Nanobody mutations against an RNase H type-1 domain-containing protein

The target was an RNase H type-1 domain-containing protein from Lactobacillaceae, possibly just one domain of it, and the binder was a 120-residue nanobody. Nothing here was made or tested in a laboratory: all structures and effects on binding are computed predictions.

Target sequence: MIKIYTDAAVRPIDQQASAGCVIVTDQQQYQLKTALGPMDNHQAEFAAAIWGFEQLQTFQLPPQIVMFYTDSRLVSDAITKNYSHHYAQQLALLNNQLDRFDPVVVQWIPDRDNQGAHHLALQALS

Starting nanobody: QVQLQESGGGLVQPGGSLRLSCAASGSDFKIVAMGWYRQAPGKQREQVATIRNYNRTKYADSVKGRFTISRDNAKNTVYLQMNSLKPEDTAVYYCNALYKINPWDVSRSWGQGTQVTVSS

The predicted pose of the binder on its target:
């Protein structure tokens, strides 16, 4: 089983966003971060998820269950309901990534349980 | 802990149809996905179709347009309608359920399998 954690950070003054991603496999843990460019918090959470799954795809791991952890209720609810009123395009892009895996199970977690991904996002923001 | 019972397999001629059923029982856990996998002799088990909450479906390319997965949530039962069957569809078909034990644990249950044979 693979576990993937994503989080975003957005700097209020200029809306610069970043992503953090922690991927846990049976063999090792990966700690990844990137800049995302300017966007709002909700766009950033979708972008971080999309980017995180793009990184996971490059590992070409054997098919297995993927647990996706996020502290964004918007992202987790959008996946669970297969619907987002304001972020339908971002959900469609995210679903294209998720459909590459067999399967992805989304689980919302509070931010206190997502500190690894959050810290990586903050590091990439500065 | 989730137990799965498949039915509806059999022998059919090319171009024919079959409908598979799979009922889930004994579950105290939230089922998040159900699906069908198949294994032909000498091959690895492969995904055929899956269905998640709110009827989000996913199909293998080899069955798109011919197979339809559906679910009756009230009965915890998933169905696979197989149309335009080809000899290449010959396999044991396994029902699968994916369920959460808790927020950090997910598990998978498999049925015993049902044989589908497409032969003239």
């Amino acid at each position: 089983m693979i576990k993937i954690y994503t989080d975003a950070a957005v700097r209020p003054i200029d809306q610069q966003a970043s992503a953090g991603c922690v991927i846990v496999t049976d063999q090792q843990q990966y700690q990844l971060k990137t800049a995302l460019g300017p966007m709002d918090n909700h766009q950033a959470e979708f972008a971080a998820a999309i980017w995180g799954f793009e990184q996971l795809q490059t590992f070409q791991l054997p098919p297995q269950i993927v647990m996706f952890y996020t502290d964004s209720r918007l992202v987790s609810d959008a996946i669970t309901k297969n619907y987002s009123h304001h972020y339908a395009q971002q959900l469609a892009l995210l679903n294209n990534q998720l459909d590459r895996f067999d399967p992805v199970v989304v689980q919302w977690i509070p931010d206190r349980d997502n500190q690894g991904a959050h810290h990586l996002a903050l590091q990439a923001l500065s | 802990q989730v137990q799965l019972q498949e039915s509806g397999g059999g022998l059919v001629q090319p171009g024919g149809s079959l409908r598979l059923s799979c009922a889930a029982s004994g579950s105290d856990f939230k089922i998040v996905a159900m699906g069908w996998y198949r294994q032909a002799p000498g091959k690895q088990r492969e995904q055929v179709a899956t269905i998640r909450n709110y009827n989000r479906t996913k199909y293998a390319d080899s069955v798109k347009g011919r197979f339809t997965i559906s679910r009756d949530n009230a009965k915890n039962t998933v169905y696979l309608q197989m149309n335009s069957l080809k000899p290449e569809d010959t396999a044991v078909y396994y029902c699968n359920a994916l369920y959460k034990i808790n927020p950090w644990d997910v598990s998978r249950s498999w049925g015993q399998g049902t044989q589908v044979t497409v032969s003239s």

Residues are numbered sequentially along each chain, not by an antibody scheme. The starting design sat across the target's V104–Q107 strand and the loop before it. V32 in CDR1 touched the target's V105, and framework residue Y37 hydrogen-bonded to its D102. In CDR2, Y54 leaned on the target's T80 and K81, R56 formed a salt bridge with its D99, and K58 bonded to the nearby backbone. CDR3 covered the target's I65, M67, Y69, P103, V105 and Q107, with binder R108 pairing with target D102. Each design below was made from, and compared with, the best so far, called the incumbent.

Design 1. The mutation V32W replaced a CDR1 valine that touched only the target's V105. The design ranked better and became the incumbent. The tryptophan spread over the target's I79, T80, V105 and V106 and hydrogen-bonded to the backbone of its V104, while binder W104 gained a backbone bond to target K3. An indole offers both a broad nonpolar face and an NH donor, which probably suited this spot between helix and strand.

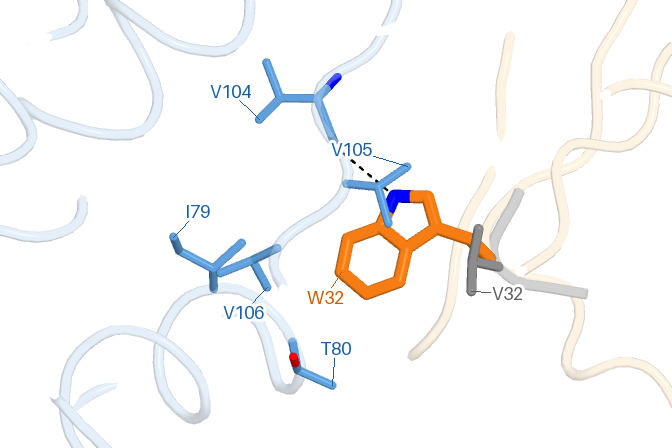
V32W beside target I79, T80 and V104–V106, with the old side chain gray, the new one orange and target residues blue. Dashes in these pictures mark polar contacts in a single prediction; the discussion ignores those that don't recur across predictions.

Design 2. R56L in CDR2 was paired with L98Y in CDR3. The arginine had touched the target's N82 and N95 and paired with its D99, and the leucine had lain against its I65, P103 and V105. Together they were predicted to impair binding. L56 kept only N82, Y98 lost V105, and binder R108 lost its salt bridge to target D102. Weaker charge pairing is a plausible cause, though neither mutation was tried alone.

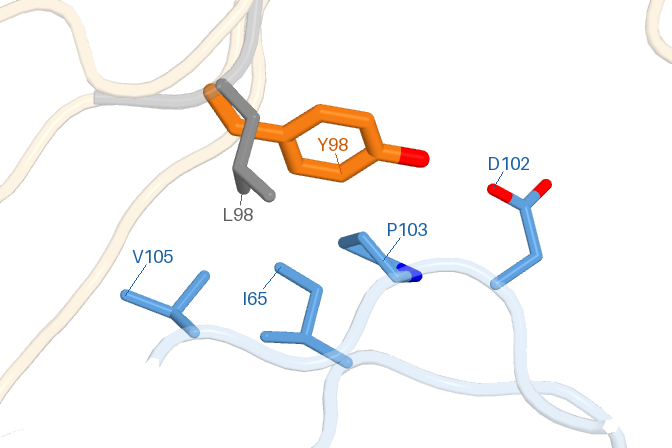
L98Y with target I65, D102, P103 and V105.

Design 3. R52G removed a CDR2 side chain that, in the incumbent, hydrogen-bonded to the backbone of the target's I79. By the model, this nanobody was less likely to bind. The glycine made no lasting contact, and the bonds from binder W104 to target K3 and from binder R108 to target D102 also disappeared. Glycine's flexibility may have loosened CDR2, beyond the cost of the missing bond.

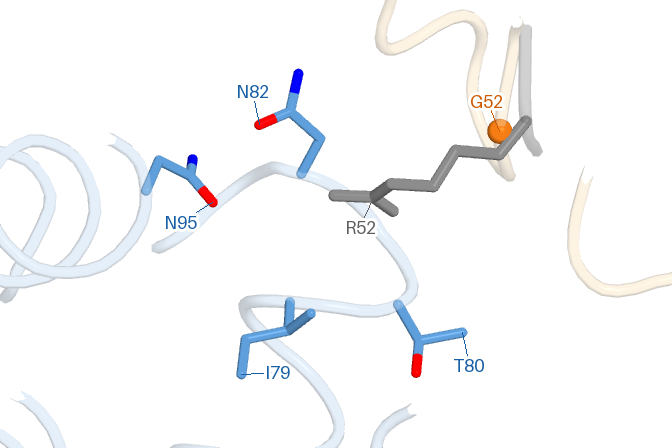
R52G near target I79, T80, N82 and N95.

Design 4. R52T replaced the same arginine, and P103V changed a CDR3 proline that touched the target's Q107 and made a backbone bond to its Y69. The pair ranked better and was carried forward. T52 had no persistent partner, so the arginine's bond to I79 was evidently dispensable. Binder V103 kept the proline's contacts, while binder A33 and T50 settled against target P103, and Y54 traded target K81 for I79. A subtle reseating may have helped, but the credit cannot be divided.

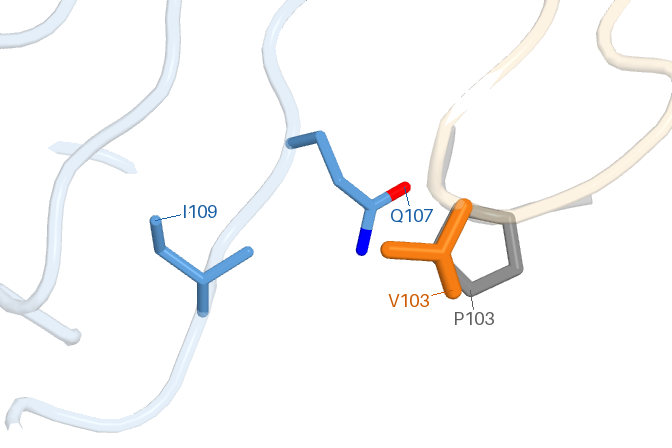
The binder's P103V beside target Q107 and I109.

Design 5. A33Y enlarged a CDR1 residue resting on the target's P103, and R56T shortened the arginine that reached its N95 and D99. The result ranked far worse. Y33 still met P103, but T56 touched only N82. Binder K58 took up a salt bridge with D99 while losing its bond to that residue's backbone, and binder T50 left P103. Crowding by the tyrosine, loss of the arginine, or both could have been responsible.

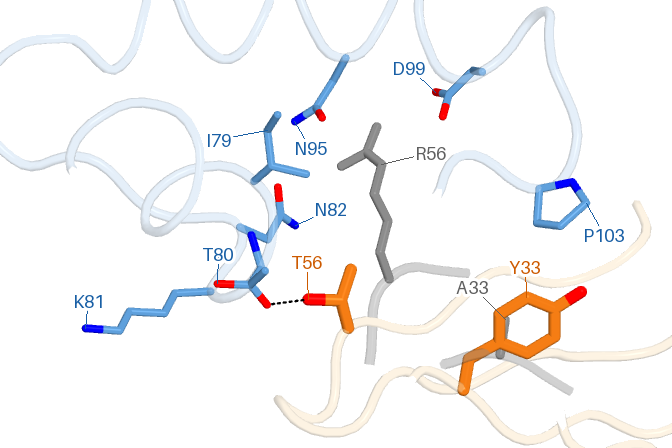
R56T and A33Y with target I79–N82, N95, D99 and P103.

Design 6. L98M altered the CDR3 leucine lying against the target's I65, P103 and V105. Predicted binding was about unchanged, and the incumbent stayed. Methionine kept I65 and P103 but not V105, and binder V106 lost touch with target M1. This patch appeared to tolerate another nonpolar side chain of similar size.

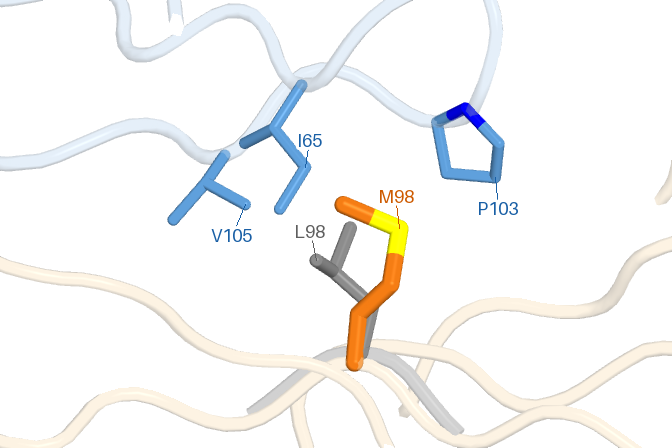
L98M with target I65, P103 and V105.

Design 7. W32I was combined with R108E. The tryptophan had covered the target's T80, V105 and V106 and bonded to its V104 backbone, while the CDR3 arginine had touched its I65 and paired with D102. The model judged this design far less likely to bind. The nanobody sat differently, with I32 against the target's M67 and V105, and E108 only grazing I65. Isoleucine cannot supply the indole's hydrogen bond, and glutamate would be expected to repel D102, so both may have contributed.

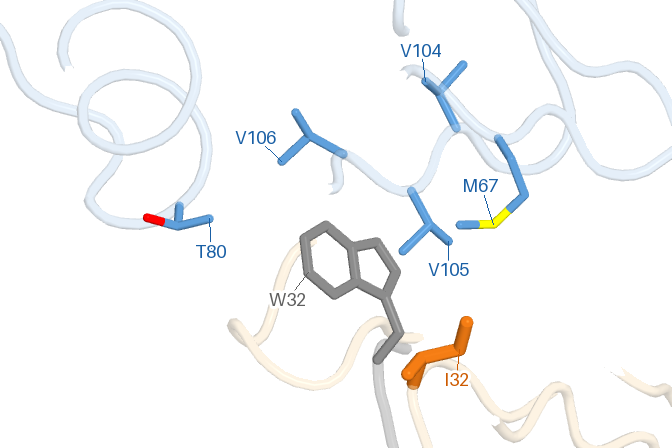
W32I with target M67, T80 and V104–V106.

Design 8. V106I and R108Q both fell in CDR3. The valine had nestled among the target's M1, I65, M67 and V105, and the arginine had met its I65 and D102. These mutations were predicted to impair binding severely. I106 kept the valine's partners, but Q108 lost the salt bridge and scarcely reached I65, and binder A33 and T50 came away from target P103. The missing charge is the more visible explanation, although the bulkier isoleucine cannot be cleared.

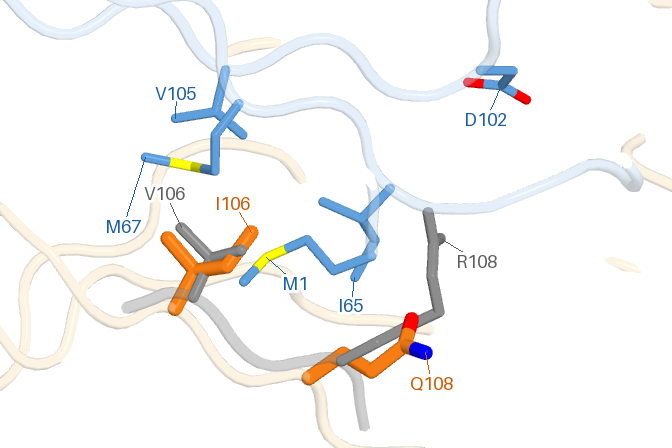
The binder's V106I and R108Q with target M1, I65, M67, D102 and V105.

Design 9. W32S, on its own, replaced the tryptophan spanning the target's T80 and V104–V106. It ranked far worse than the incumbent. Serine reached only V105, and binder A33, T50 and V106 also lost contacts. With no second mutation to confuse matters, this suggested that the large ring both filled its own site and steadied the surrounding interface.

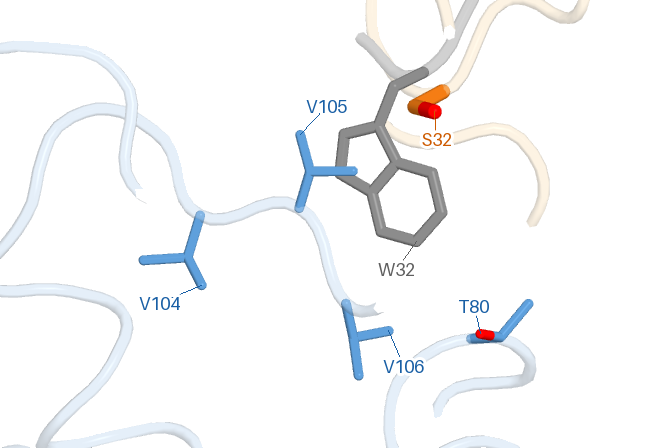
W32S with target T80 and V104–V106.

Design 10. W32T changed that tryptophan again, alongside W104F in CDR3. Binder W104 had lain against the target's Y69, I109 and D113, with backbone bonds to its K3 and Y69. Predicted binding fell sharply. T32 merely brushed V105, whereas F104 kept everything except the bond to Y69. Binder Y54 found new bonds to the target strand's backbone, apparently without compensating. Given design 9, the small residue at 32 could have been enough to explain the fall.

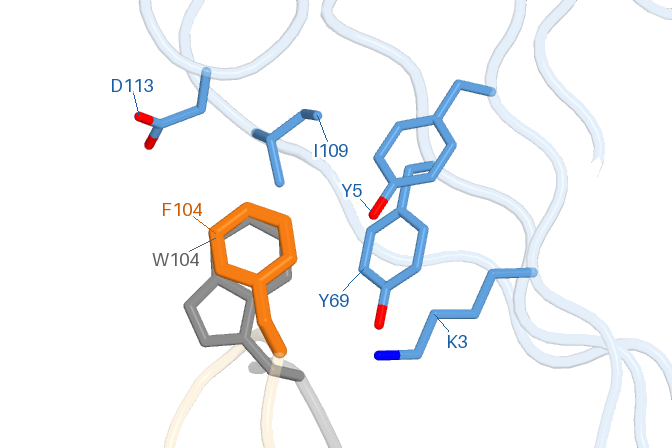
W104F with target K3, Y5, Y69, I109 and D113.

Design 11. T52F replaced a CDR2 threonine with no regular partner, and L98V shortened the leucine touching the target's I65, P103 and V105. The combination was predicted to improve binding and became the incumbent. F52 lay against target P103, which binder A33 and T50 vacated, and V98 retained I65 and P103. At target D102, binder K58 gained a salt bridge, R108 now bonded to the backbone, and Y37 lost its bond. Aromatic rings pack well against proline, but either mutation may have driven the gain.

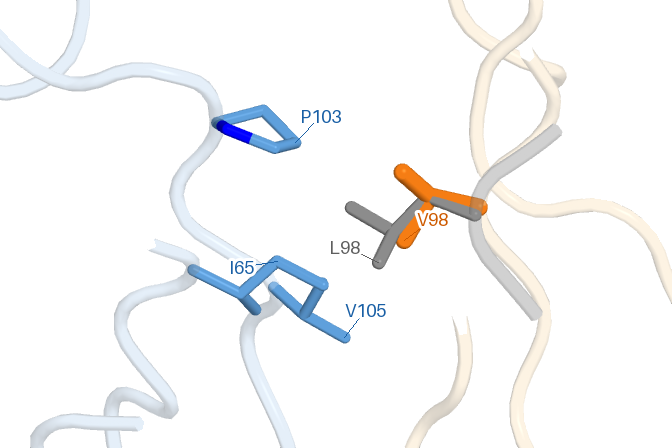
L98V with target I65, P103 and V105.

Design 12. Y54W enlarged the CDR2 ring resting on the target's I79 and T80. It ranked about level with the incumbent and was not kept. The tryptophan held both contacts and added a bond to the I79 backbone, but binder F52 lost target P103. The gain and loss may have cancelled.

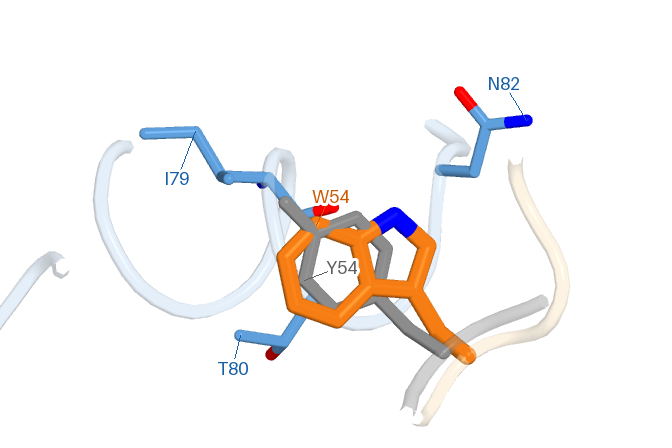
Y54W with target I79, T80 and N82.

Design 13. K58P and S107P introduced prolines into CDR2 and CDR3. The lysine had bonded to the backbone of the target's D99 and F101 and paired with its D102, while the serine only skimmed its I65. The design ranked worse. P58 merely touched D99, P107 remained marginal, and binder W104 lost the target's K3, I109 and D113. Proline cannot replace lysine's charge or hydrogen bonds, and its rigidity at 107 may have displaced CDR3.

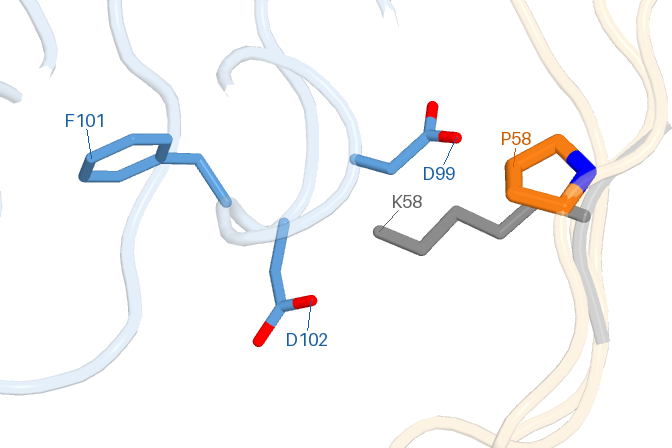
K58P with target D99, F101 and D102.

Design 14. W32K and Y54E put charges in place of the rings covering the target's V104–V106 stretch and its I79 and T80. By the model, binding became less likely. K32 touched only V105, E54 found no stable partner, and binder K58 lost its salt bridge to target D102. These largely nonpolar surfaces probably offered little to charged side chains.

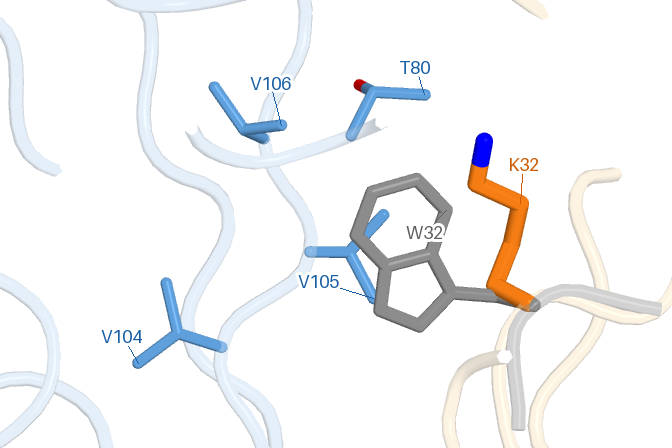
W32K with target T80 and V104–V106.

Design 15. R56S and R108D removed the arginine that met the target's N82, N95 and D99 and the one that met its I65 and D102 backbone. This design ranked far worse. S56 hardly reached N82, and D108 kept only I65. Losing both positive charges and adding a negative one near the acidic D99 and D102 was the likely problem.

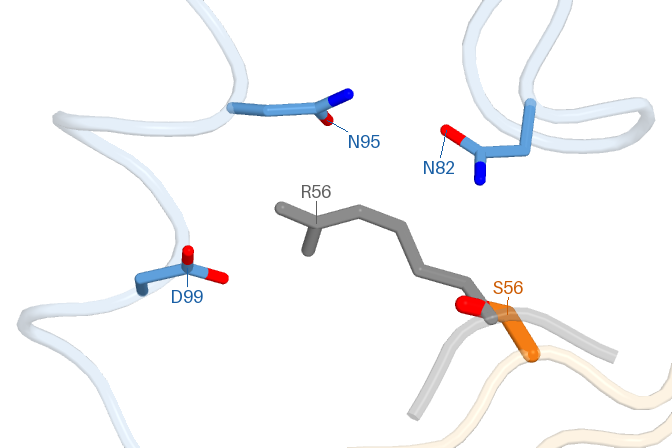
R56S with target N82, N95 and D99.

Design 16. V98R and R108N moved an arginine within CDR3. The valine had touched the target's I65 and P103, and R108 its I65 and D102 backbone. The exchange was predicted to impair binding. R98 kept the valine's partners, reached V105 and bonded to the target's P103 backbone, but N108 retained only I65, and binder K58 lost its salt bridge to D102. The extra contacts apparently did not offset the losses at D102, or the cost of placing a charge on a nonpolar patch.

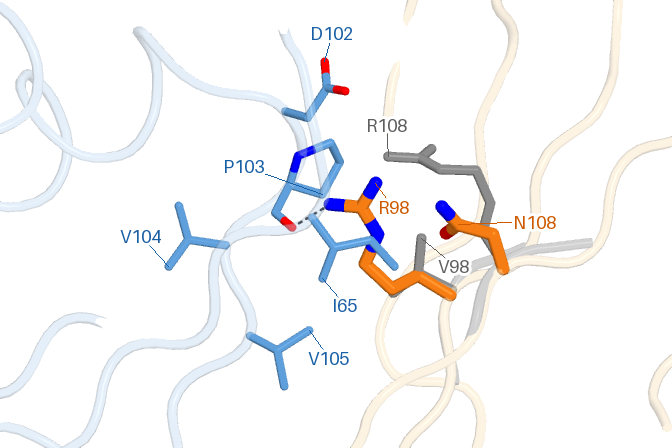
V98R and R108N with target I65, D102 and P103–V105.

Design 17. Y54D and W104M replaced the tyrosine on the target's I79 and T80 and the tryptophan on its Y69, I109 and D113, whose backbone bonded to its K3. The model rated the result far less likely to bind. D54 touched only N82, and M104 contacted and bonded to Y69 alone. Binder W32 also lost target T80, and K58 its salt bridge. Removing aromatic cover on both flanks probably weakened the whole interface, though the shares are unknown.

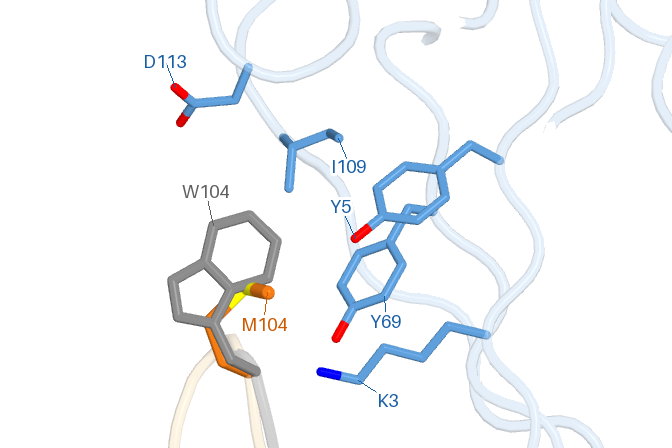
W104M with target K3, Y5, Y69, I109 and D113.

Design 11 was the best overall. It carried V32W, R52F, L98V and P103V, ranked far better than the start, and had a confidently predicted interface.

Final nanobody: QVQLQESGGGLVQPGGSLRLSCAASGSDFKIWAMGWYRQAPGKQREQVATIFNYNRTKYADSVKGRFTISRDNAKNTVYLQMNSLKPEDTAVYYCNAVYKINVWDVSRSWGQGTQVTVSS

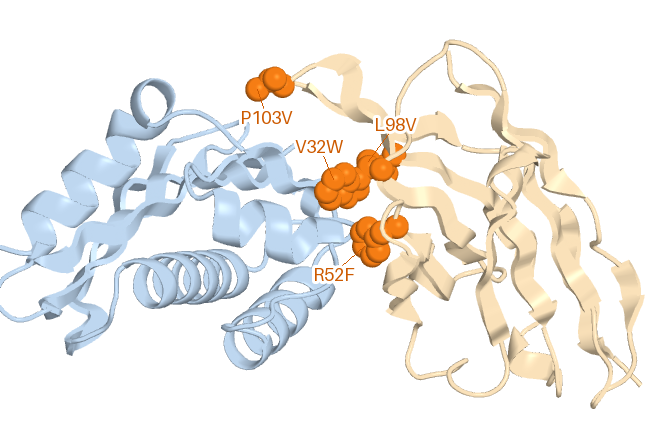
The final complex, with the target pale blue, the binder pale orange and side chains that differ from the start as orange spheres.

The predictions favor a binder that covers the target's exposed strand with nonpolar side chains and meets the neighboring acidic residues with positive ones. The clearest preference is for tryptophan at binder position 32, spanning target T80, V105 and V106 and bonding to the V104 backbone. Aromatic rings also appear to suit position 54, where tyrosine and tryptophan ranked alike on target I79 and T80, position 104 on target Y69 and I109, and perhaps 52 on target P103. Modest nonpolar residues at 98 and 106 fit the patch around target I65, while binder K100 and V103 hold the edge at target Q107.

The model also favors keeping binder R56, K58 and R108 facing target D99 and D102, although each was only ever replaced alongside another mutation. It argues against small residues at 32 and glycine at 52 and, less directly, against acidic residues at 54 or 108 and prolines at 58 and 107.